# Nanobody mutants against the CHD1L ATP-binding domain

The target is the helicase ATP-binding domain of human chromodomain-helicase-DNA-binding protein 1-like (CHD1L).

Target sequence: AQRFHCQNGCILGDEMGLGKTCQTIALFIYLAGRLNDEGPFLILCPLSVLSNWKEEMQRFAPGLSCVTYAGDKEERACLQQDLKQESRFHVLLTTYEICLKDASFLKSFPWSVLVVDEAHRLKNQSSLLHKTLSEFSVVFSLLLTGTPIQNSLQELYSLLSFVEPD

Starting nanobody (VHH): QVQLVESGGGLVQAGGSLRLSCAASRYIEDILIMAWFRRAPGKEREFVAAIFAGGGGTYYADSVKGRFTISRDHAKNTVSLQMNSLRPEDTAVYYCAISILRPRRRFLILEDYWGQGTRVTVSA

Folding the sequences together gives this model.
């Protein structure tokens, strides 16, 4: 693994609040407070860790507005209406699957940072998600992975081509 | 190529105090987190305290709340740990750690650096 995994893994001891999620939230706080970049920020994660991201955002950054964009079609339609009328949020948290379903809505925002949690999953579903995300306006991407890049130049190349499309 | 060097460790009697400091070999920009961890003999490394930059606050392990205070020297971006009311179970090697941000074109890299540690021994 490149610096992402080894460095972040070393901080994620048994306290659980200082791992990659914690560091990502610290980045948002730094951007908003020190660099006057209040986003918006987009987090894509598997459904299985969505509630953990929501809890960590409340714990470490209660001053940042976080919208959890999830639920059935009716619930998401309500969220879309709210967000169209008022775009005073810092962070939008959603899943890969919902991002694919509602890509036309989500790509309408000028994302400052795109975070992809468990980015190793991009290699398994890469063509559609890659194509969809390449249409988004994103200034920076942050890829979080819990597995080292084993020694596959192909895996590394796939991750880099997502972050730096041609 | 950042080296972190802890100082201020030593032998102290229970109830006493020590102040640890962490100095970097060079000035560091874009620090996100400054933290202290410790490793007691035969145990895993554990979190002690952290400061989040950009007004993000401070955090402490339950075992040290009210006794330890983490602080930052803004002029040099260094971090200190004031340890009061020390107990024998605070005996450990204490490590300074920082997490920094390195932007590169269209992606962000988060890097962690660790010091070599300073030993704190609290005698009964």
């Amino acid at each position: 693994a490149q610096r992402f995994h080894c460095q972040n893994g070393c901080i994620l001891g048994d306290e659980m609040g200082l791992g990659k999620t914690c560091q990502t939230i610290a980045l948002f706080i730094y951007l908003a407070g020190r660099l006057n970049d209040e986003g918006p920020f987009l987090i894509l994660c598997p459904l299985s860790v969505l509630s953990n991201w929501k809890e960590e955002m409340q714990r470490f950054a209660p001053g940042l507005s976080c919208v959890t964009y999830a639920g059935d079609k009716e619930e998401r339609a309500c969220l879309q209406q709210d967000l169209k009328q008022e775009s005073r949020f810092h962070v939008l948290l959603t899943t890969y699957e919902i991002c694919l379903k509602d890509a036309s809505f989500l790509k309408s925002f000028p994302w400052s940072v795109l975070v992809v949690d468990e980015a190793h999953r991009l290699k398994n579903q890469s063509s559609l998600l890659h194509k969809t995300l390449s249409e988004f306006s994103v200034v920076f991407s942050l890829l979080l992975t819990g597995t080292p890049i084993q020694n596959s130049l192909q895996e590394l190349y796939s991750l880099l081509s997502f972050v730096e499309p041609d | 190529q950042v080296q972190l060097v802890e100082s201020g460790g030593g032998l102290v009697q229970a109830g006493g105090s020590l102040r640890l400091s962490c100095a970097a070999s060079r000035y560091i920009e874009d620090i996100l987190i400054m933290a202290w961890f410790r490793r007691a003999p035969g145990k895993e490394r554990e979190f002690v305290a952290a400061i989040f930059a950009g007004g993000g606050g401070t955090y402490y392990a339950d075992s040290v709340k009210g006794r330890f205070t983490i602080s930052r020297d803004h002029a040099k971006n260094t971090v200190s740990l004031q340890m009061n009311s020390l107990r024998p179970e605070d005996t450990a090697v204490y490590y300074c750690a920082i997490s920094i941000l390195r932007p590169r074109r269209r992606f962000l890299i988060l890097e962690d650096y660790w010091g070599q540690g300073t030993r704190v021994t609290v005698s009964a």

The binder's CDR1 and CDR2 cover a helical target surface that includes Gln23, Ala26, Leu27, Tyr30 and Phe60. CDR3 runs along the target strand containing Phe140 and Ser141, while the framework meets a target loop at Leu18. Numbering is sequential along each chain and follows no antibody scheme; residues belong to the binder unless assigned to the target.

All structures and binding effects described here are computed, not measured. Each mutant is built on and compared with the template, the best design so far.

## p.Asp30Asn

With p.Asp30Asn, computed binding goes up. This CDR1 residue keeps its hydrogen bond to target Tyr30 but stops packing against it as the pose shifts. A neutral amide may suit this aromatic neighbour better than a carboxylate does. The mutant becomes the template.

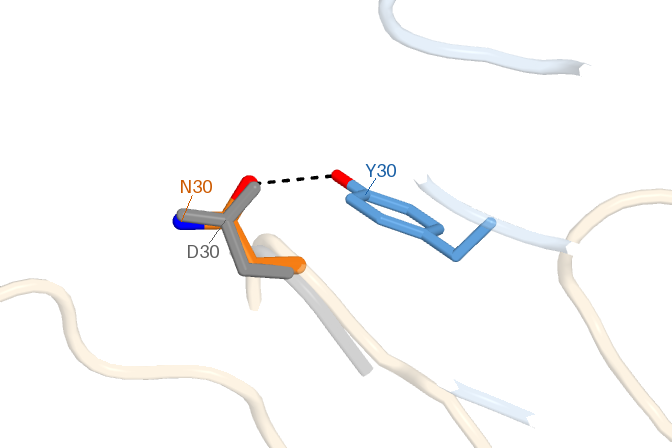
p.Asp30Asn beside target Tyr30, with the old side chain gray, the new one orange and the target blue. Throughout, dashed lines are the polar contacts of just the one model drawn; a bond that most other predictions lack is treated as absent in the text.

## p.Leu110His

The CDR3 mutation p.Leu110His is predicted to impair binding. Leucine lies against target Gln23 and Leu142. Histidine leaves target Leu142 and hydrogen-bonds to target Gln23 and the Gly13 backbone. These polar contacts apparently do not repay the lost hydrophobic packing, and Leu110 stays.

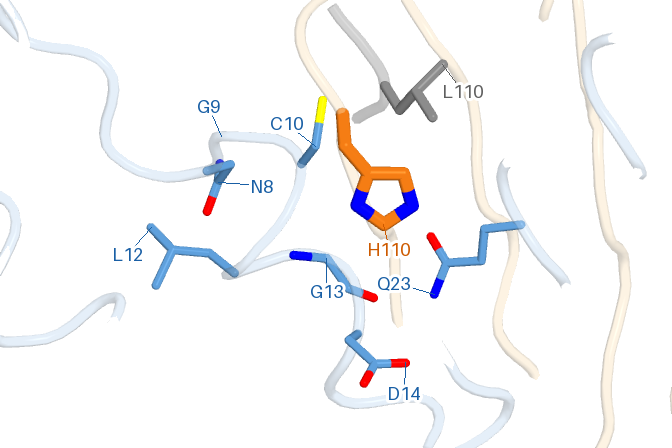
p.Leu110His near target Cys10, Gly13 and Gln23.

## p.Leu32Ile/p.Phe107Ile/p.Asp112Thr

The combination p.Leu32Ile/p.Phe107Ile/p.Asp112Thr is predicted to be tolerated, with binding about unchanged. In CDR1, Ile32 still meets target Leu27 and Tyr30. In CDR3, Ile107 keeps target Leu160 but loses Val163, and Thr112 trades a hydrogen bond with target Gln23 for one with the target's Asp14 backbone. Gains and losses may cancel. The template is retained.

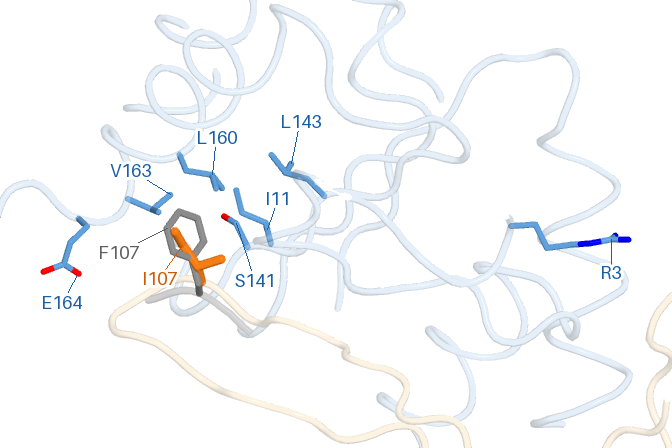
p.Phe107Ile near target Leu143, Leu160 and Val163.

## p.Asp112Tyr

Computed binding goes down with p.Asp112Tyr. The hydrogen bond to target Gln23 gives way to packing against target Leu12, Met16 and Gln23. The ring may be too bulky here: the binder shifts, and Arg105 loses its salt bridge to target Glu164. The mutation is dropped.

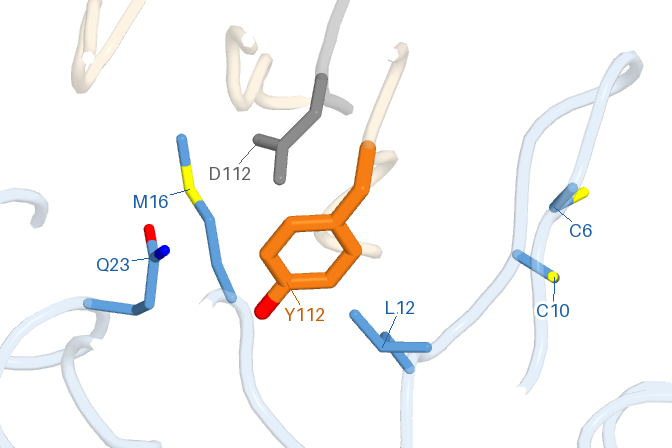
p.Asp112Tyr among target Leu12, Met16 and Gln23.

## p.Leu108His

The modelled interface deteriorates sharply with p.Leu108His. Leu108 in CDR3 nestles among target Leu27, Val113 and Phe140 while its backbone pairs with target Ser141. Histidine retains only Phe140 of these target partners and pairs with target Gly9 instead. A polar ring probably fits this hydrophobic patch poorly, so the template keeps leucine.

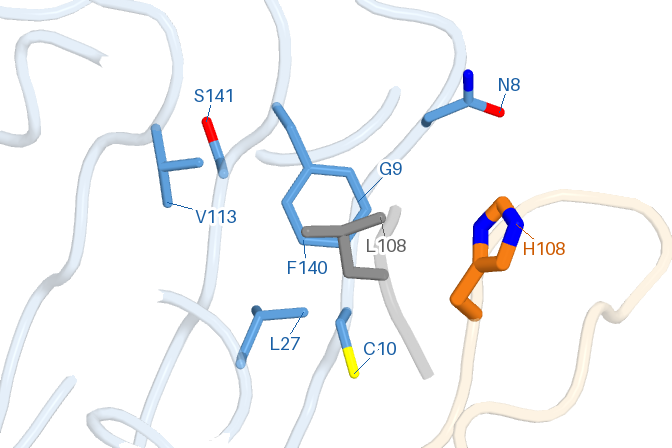
p.Leu108His with target Gly9, Leu27, Val113, Phe140 and Ser141.

## p.Leu32Phe/p.Phe52Val/p.Leu108Ile

Together, p.Leu32Phe/p.Phe52Val/p.Leu108Ile are predicted to be severely damaging and are discarded. In the template, Leu32 and Phe52 cover the helical surface and Leu108 holds the strand. The mutant cannot be placed reliably, so its contacts are unknown. All three residues remain hydrophobic, which suggests that shape matters, but none can be singled out.

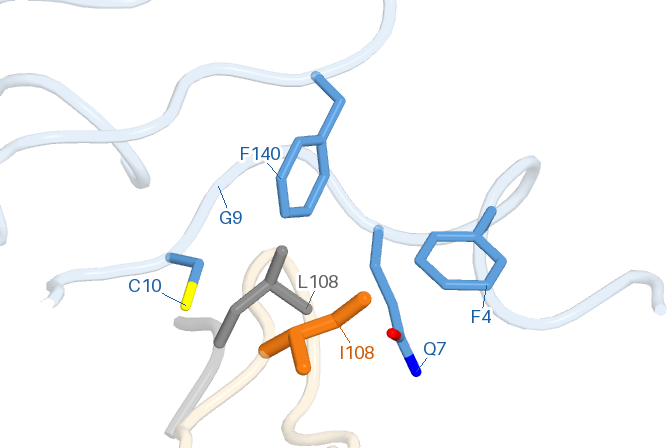
p.Leu108Ile near target Gly9, Cys10 and Phe140, with the old binder superimposed on the new pose.

## p.Ile31Tyr

The predicted effect of p.Ile31Tyr is strongly negative. Both side chains only graze target Tyr30, so direct contacts do not explain the result. The larger ring may disturb CDR1, since neighbouring Asn30 loses its hydrogen bond to that tyrosine. Ile31 is kept.

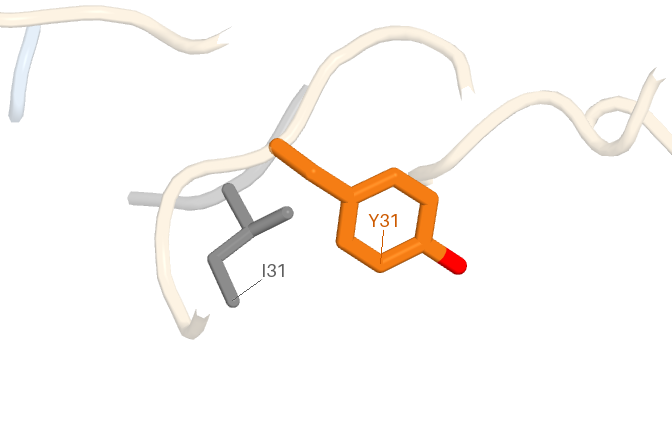
The old and new side chains of p.Ile31Tyr, with no target residue near enough to draw.

## p.Ile33Ser/p.Phe107Trp/p.Glu111Val

Computed binding goes down steeply with p.Ile33Ser/p.Phe107Trp/p.Glu111Val. Beforehand, Ile33 contacts target Leu18, Cys22, Gln23 and Ala26, Phe107 contacts target Leu160 and Val163, and Glu111 has no consistent partner. Afterwards, no dependable binding mode emerges, and this mutant alone cannot apportion the blame. The template stands.

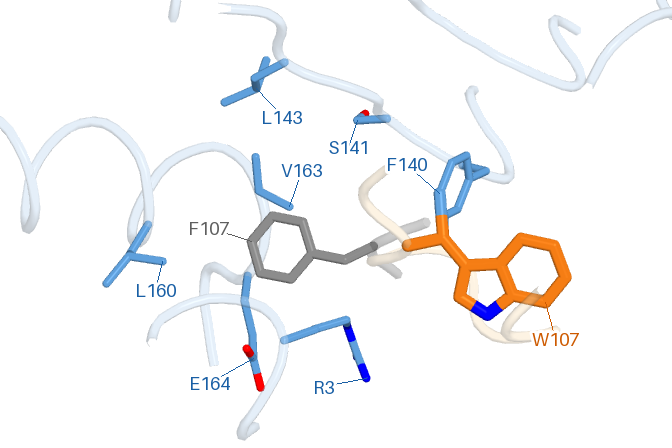
p.Phe107Trp near target Leu143, Leu160 and Val163.

## p.Ile33Met/p.Ser99His/p.Arg106Tyr

The set p.Ile33Met/p.Ser99His/p.Arg106Tyr is predicted to impair binding. Of isoleucine's partners, Met33 retains only target Cys22. In CDR3, His99 gains a hydrogen bond to target Gln23, while Tyr106 preserves the strand pairing but loses arginine's bond to the target's Val138 backbone. Either loss could outweigh the gain, and none of the mutations is adopted.

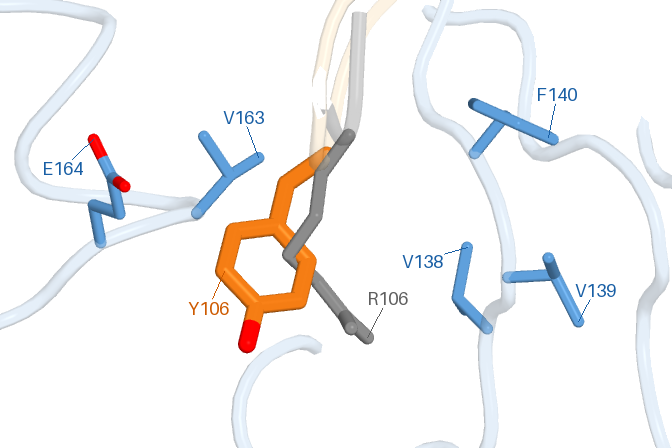
p.Arg106Tyr with target Val138, Val163 and Glu164.

## p.Ile31Trp/p.Gly54Trp/p.Arg106Trp

With p.Ile31Trp/p.Gly54Trp/p.Arg106Trp, the modelled interface deteriorates greatly. Trp31 hardly reaches the target, Trp54 in CDR2 adds packing against target Tyr30, Gly33 and Arg34, and Trp106 exchanges the hydrogen bond to target Val138 for contact with target Phe162. The aromatic at position 31 recalls p.Ile31Tyr, though its share is not isolated. The mutant is set aside.

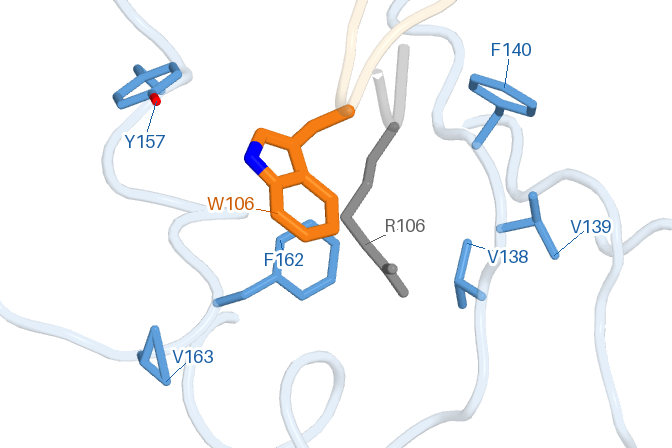
p.Arg106Trp near target Val138, Phe140 and Phe162.

## p.Arg105Tyr

Computed binding stays about level with p.Arg105Tyr. The CDR3 salt bridge to target Glu164 is replaced by packing against the same residue, suggesting that the charge pair is not essential. With no clear gain, Arg105 remains.

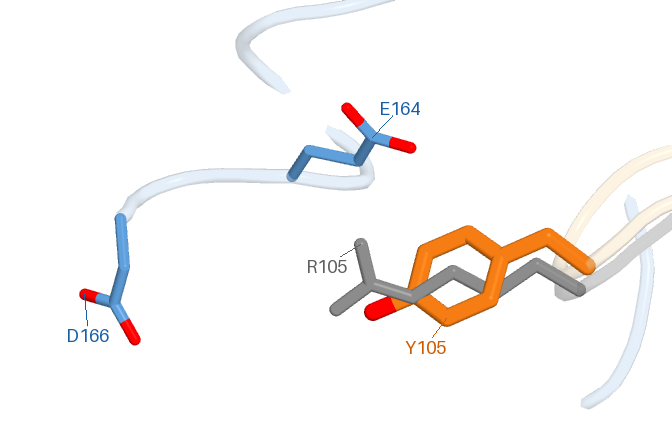
p.Arg105Tyr beside target Glu164 and Asp166.

## p.Ile33Ser

On its own, p.Ile33Ser is predicted to be highly damaging and is rejected. This CDR1 isoleucine bridges target Leu18 and the helix at Cys22, Gln23 and Ala26; with serine, the binder has no reliable placement. A small polar side chain probably leaves that space unfilled. This mutation could by itself account for the earlier triple mutant that contains it.

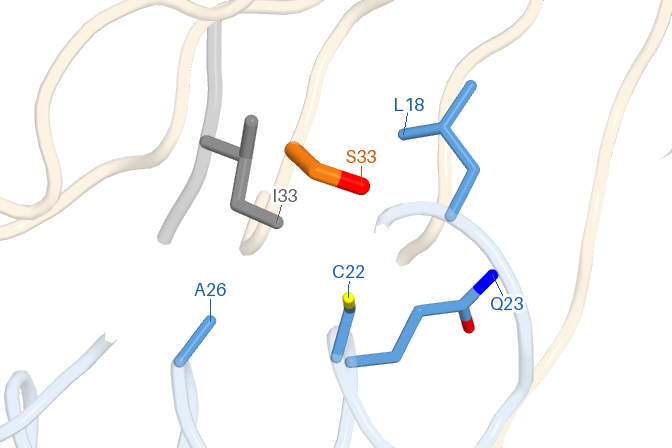
p.Ile33Ser among target Leu18, Cys22, Gln23 and Ala26.

## p.Arg106Val

The predicted effect of p.Arg106Val is negative. Valine keeps the backbone pairing with target Ser141 and touches target Phe4 and His5, but its side chain cannot hydrogen-bond to target Val138. Tyrosine and tryptophan also lose this bond, which suggests that it contributes. Arg106 is retained.

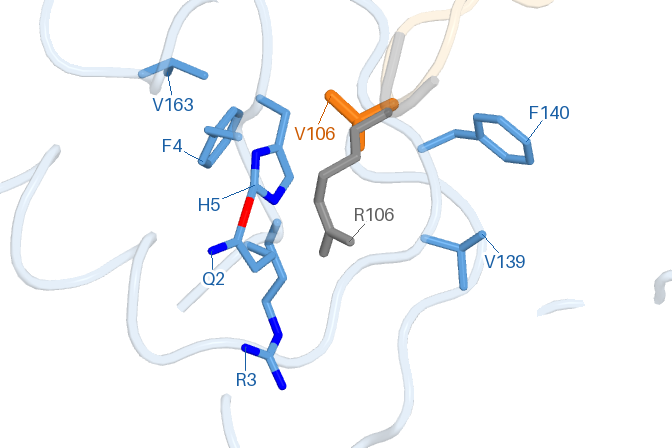
p.Arg106Val near target Phe4, His5 and Phe140.

## p.Glu111Tyr

The CDR3 mutation p.Glu111Tyr is predicted to impair binding severely. Glu111 makes no lasting target contact and the mutant yields no trustworthy pose, so contacts offer no explanation. An effect on loop conformation is possible. The template keeps glutamate.

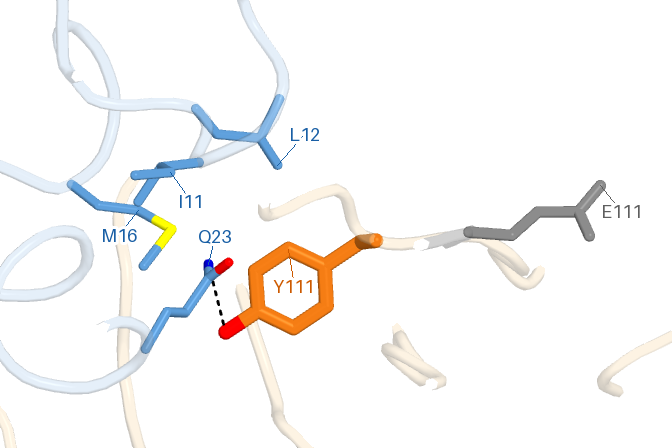
p.Glu111Tyr near target Ile11, Leu12, Met16 and Gln23, with the old binder overlaid on the new pose.

## p.Glu29Asp/p.Gly54Val/p.Asp112Ile

With p.Glu29Asp/p.Gly54Val/p.Asp112Ile, the modelled interface improves. Asp29 in CDR1 only brushes the target. Val54 rests on target Ile29, Tyr30 and Gly33, a surface that glycine scarcely reaches. Ile112 gives up the hydrogen bond to target Gln23 and packs against target Leu18 and Gln23. Compact hydrophobic groups plausibly fill both sites, although their contributions cannot be separated. All three mutations enter the template.

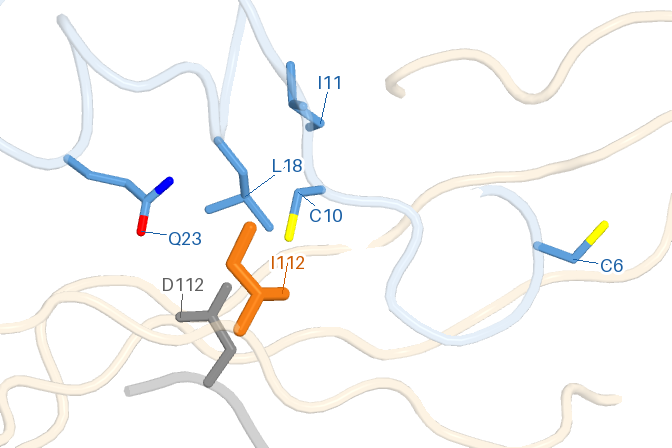
p.Asp112Ile with target Ile11, Leu18 and Gln23.

## p.Asp29His/p.Leu101Met/p.Phe107Glu

Computed binding goes down markedly with p.Asp29His/p.Leu101Met/p.Phe107Glu. His29 has no stable partner, and Met101 keeps leucine's contacts with target Leu27 and Tyr30. Glu107 leaves the largely hydrophobic patch at target Leu143, Tyr157 and Val163 for a salt bridge with target Arg3, and Arg106 loses its strand pairing. The new charge is a plausible but unproven cause. The template is unchanged.

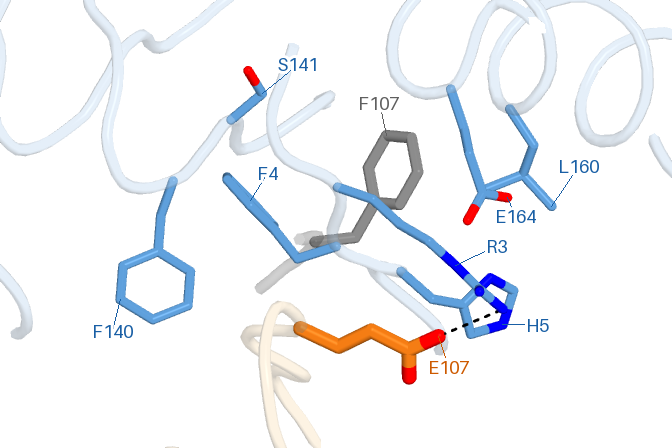
p.Phe107Glu near target Arg3, Phe4 and Ser141.

## p.Leu101Val

The CDR3 mutation p.Leu101Val is predicted to be advantageous. Valine still contacts target Leu27 and Tyr30, and the pose holds. Pro103 gains target Phe140, Phe107 exchanges target Tyr157 for Leu160, and Phe37 loses target Ile11. The shorter side chain may let CDR3 settle more closely. This mutant becomes the template.

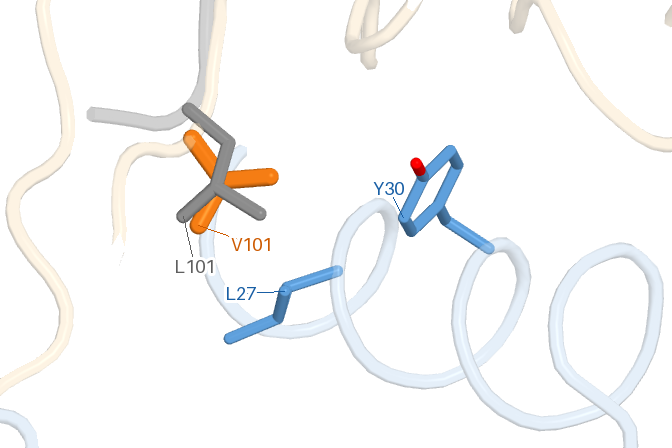
p.Leu101Val beside target Leu27 and Tyr30.

## p.Phe52Ser/p.Gly55Thr/p.Phe107Ile

The predicted effect of p.Phe52Ser/p.Gly55Thr/p.Phe107Ile is strongly negative, and no credible pose is found. In the template, Phe52 covers target Cys22, Ala26, Ile29 and Phe60, Gly55 has no regular partner, and Phe107 occupies the patch around target Leu160. Since p.Phe107Ile is tolerated in an earlier combination, suspicion falls on the CDR2 changes, especially the lost ring, though neither is tested alone. The template stands.

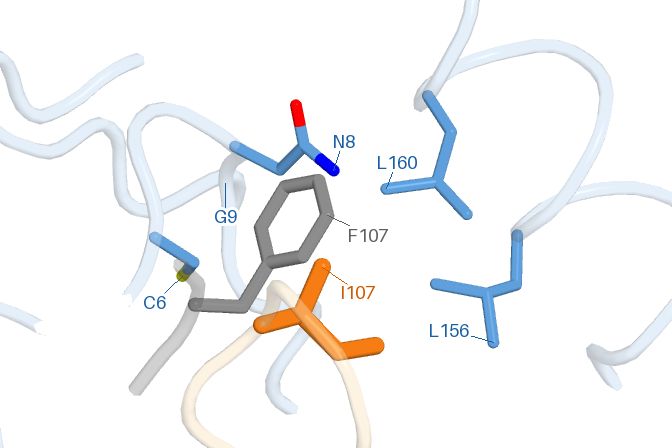
p.Phe107Ile near target Leu156 and Leu160, with the old binder superimposed on the new pose.

## The final design

The best design overall carries p.Glu29Asp/p.Asp30Asn/p.Gly54Val/p.Leu101Val/p.Asp112Ile. Its computed binding is far better than that of the starting nanobody, and its interface is modelled with confidence.

Final sequence: QVQLVESGGGLVQAGGSLRLSCAASRYIDNILIMAWFRRAPGKEREFVAAIFAVGGGTYYADSVKGRFTISRDHAKNTVSLQMNSLRPEDTAVYYCAISIVRPRRRFLILEIYWGQGTRVTVSA

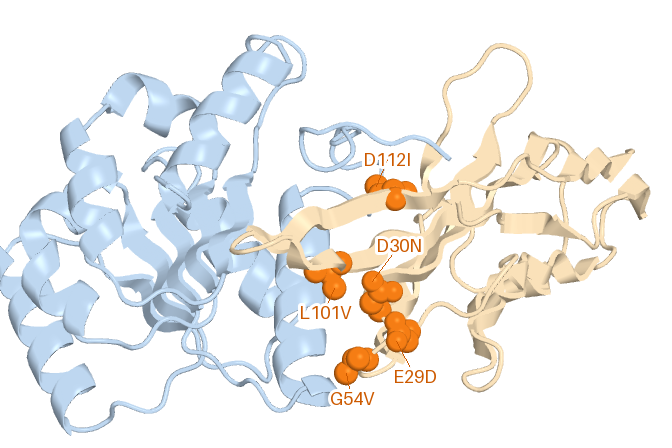
The final complex, with the target pale blue, the binder pale orange and the side chains that differ from the start as orange spheres.

## What this target wants from a binder

The predictions favor closely fitted hydrophobic side chains over the target helix: Leu32 and Val101 at target Leu27 and Tyr30, Ile33 between target Leu18 and Ala26, and Phe52 reaching target Phe60. Val54 and Ile112 extend this surface, although they are supported only as a group with Asp29. At position 30, neutral asparagine is preferred to aspartate.

Along the target strand, the predictions favor a CDR3 whose backbone pairs with target Ser141 through Arg106 and Leu108, with nonpolar side chains at Phe107, Leu108 and Leu110. Position 105 accepts either arginine or tyrosine.

The changes to avoid, by the same predictions, are polar replacements at positions 33, 108 and 110, large aromatics at 31, 111 and 112, and loss of Arg106. Shrinking Phe52 or charging position 107 also looks unfavorable, though only combined mutants test these. New hydrogen bonds and salt bridges are no assurance of better computed binding when they come at the cost of hydrophobic fit.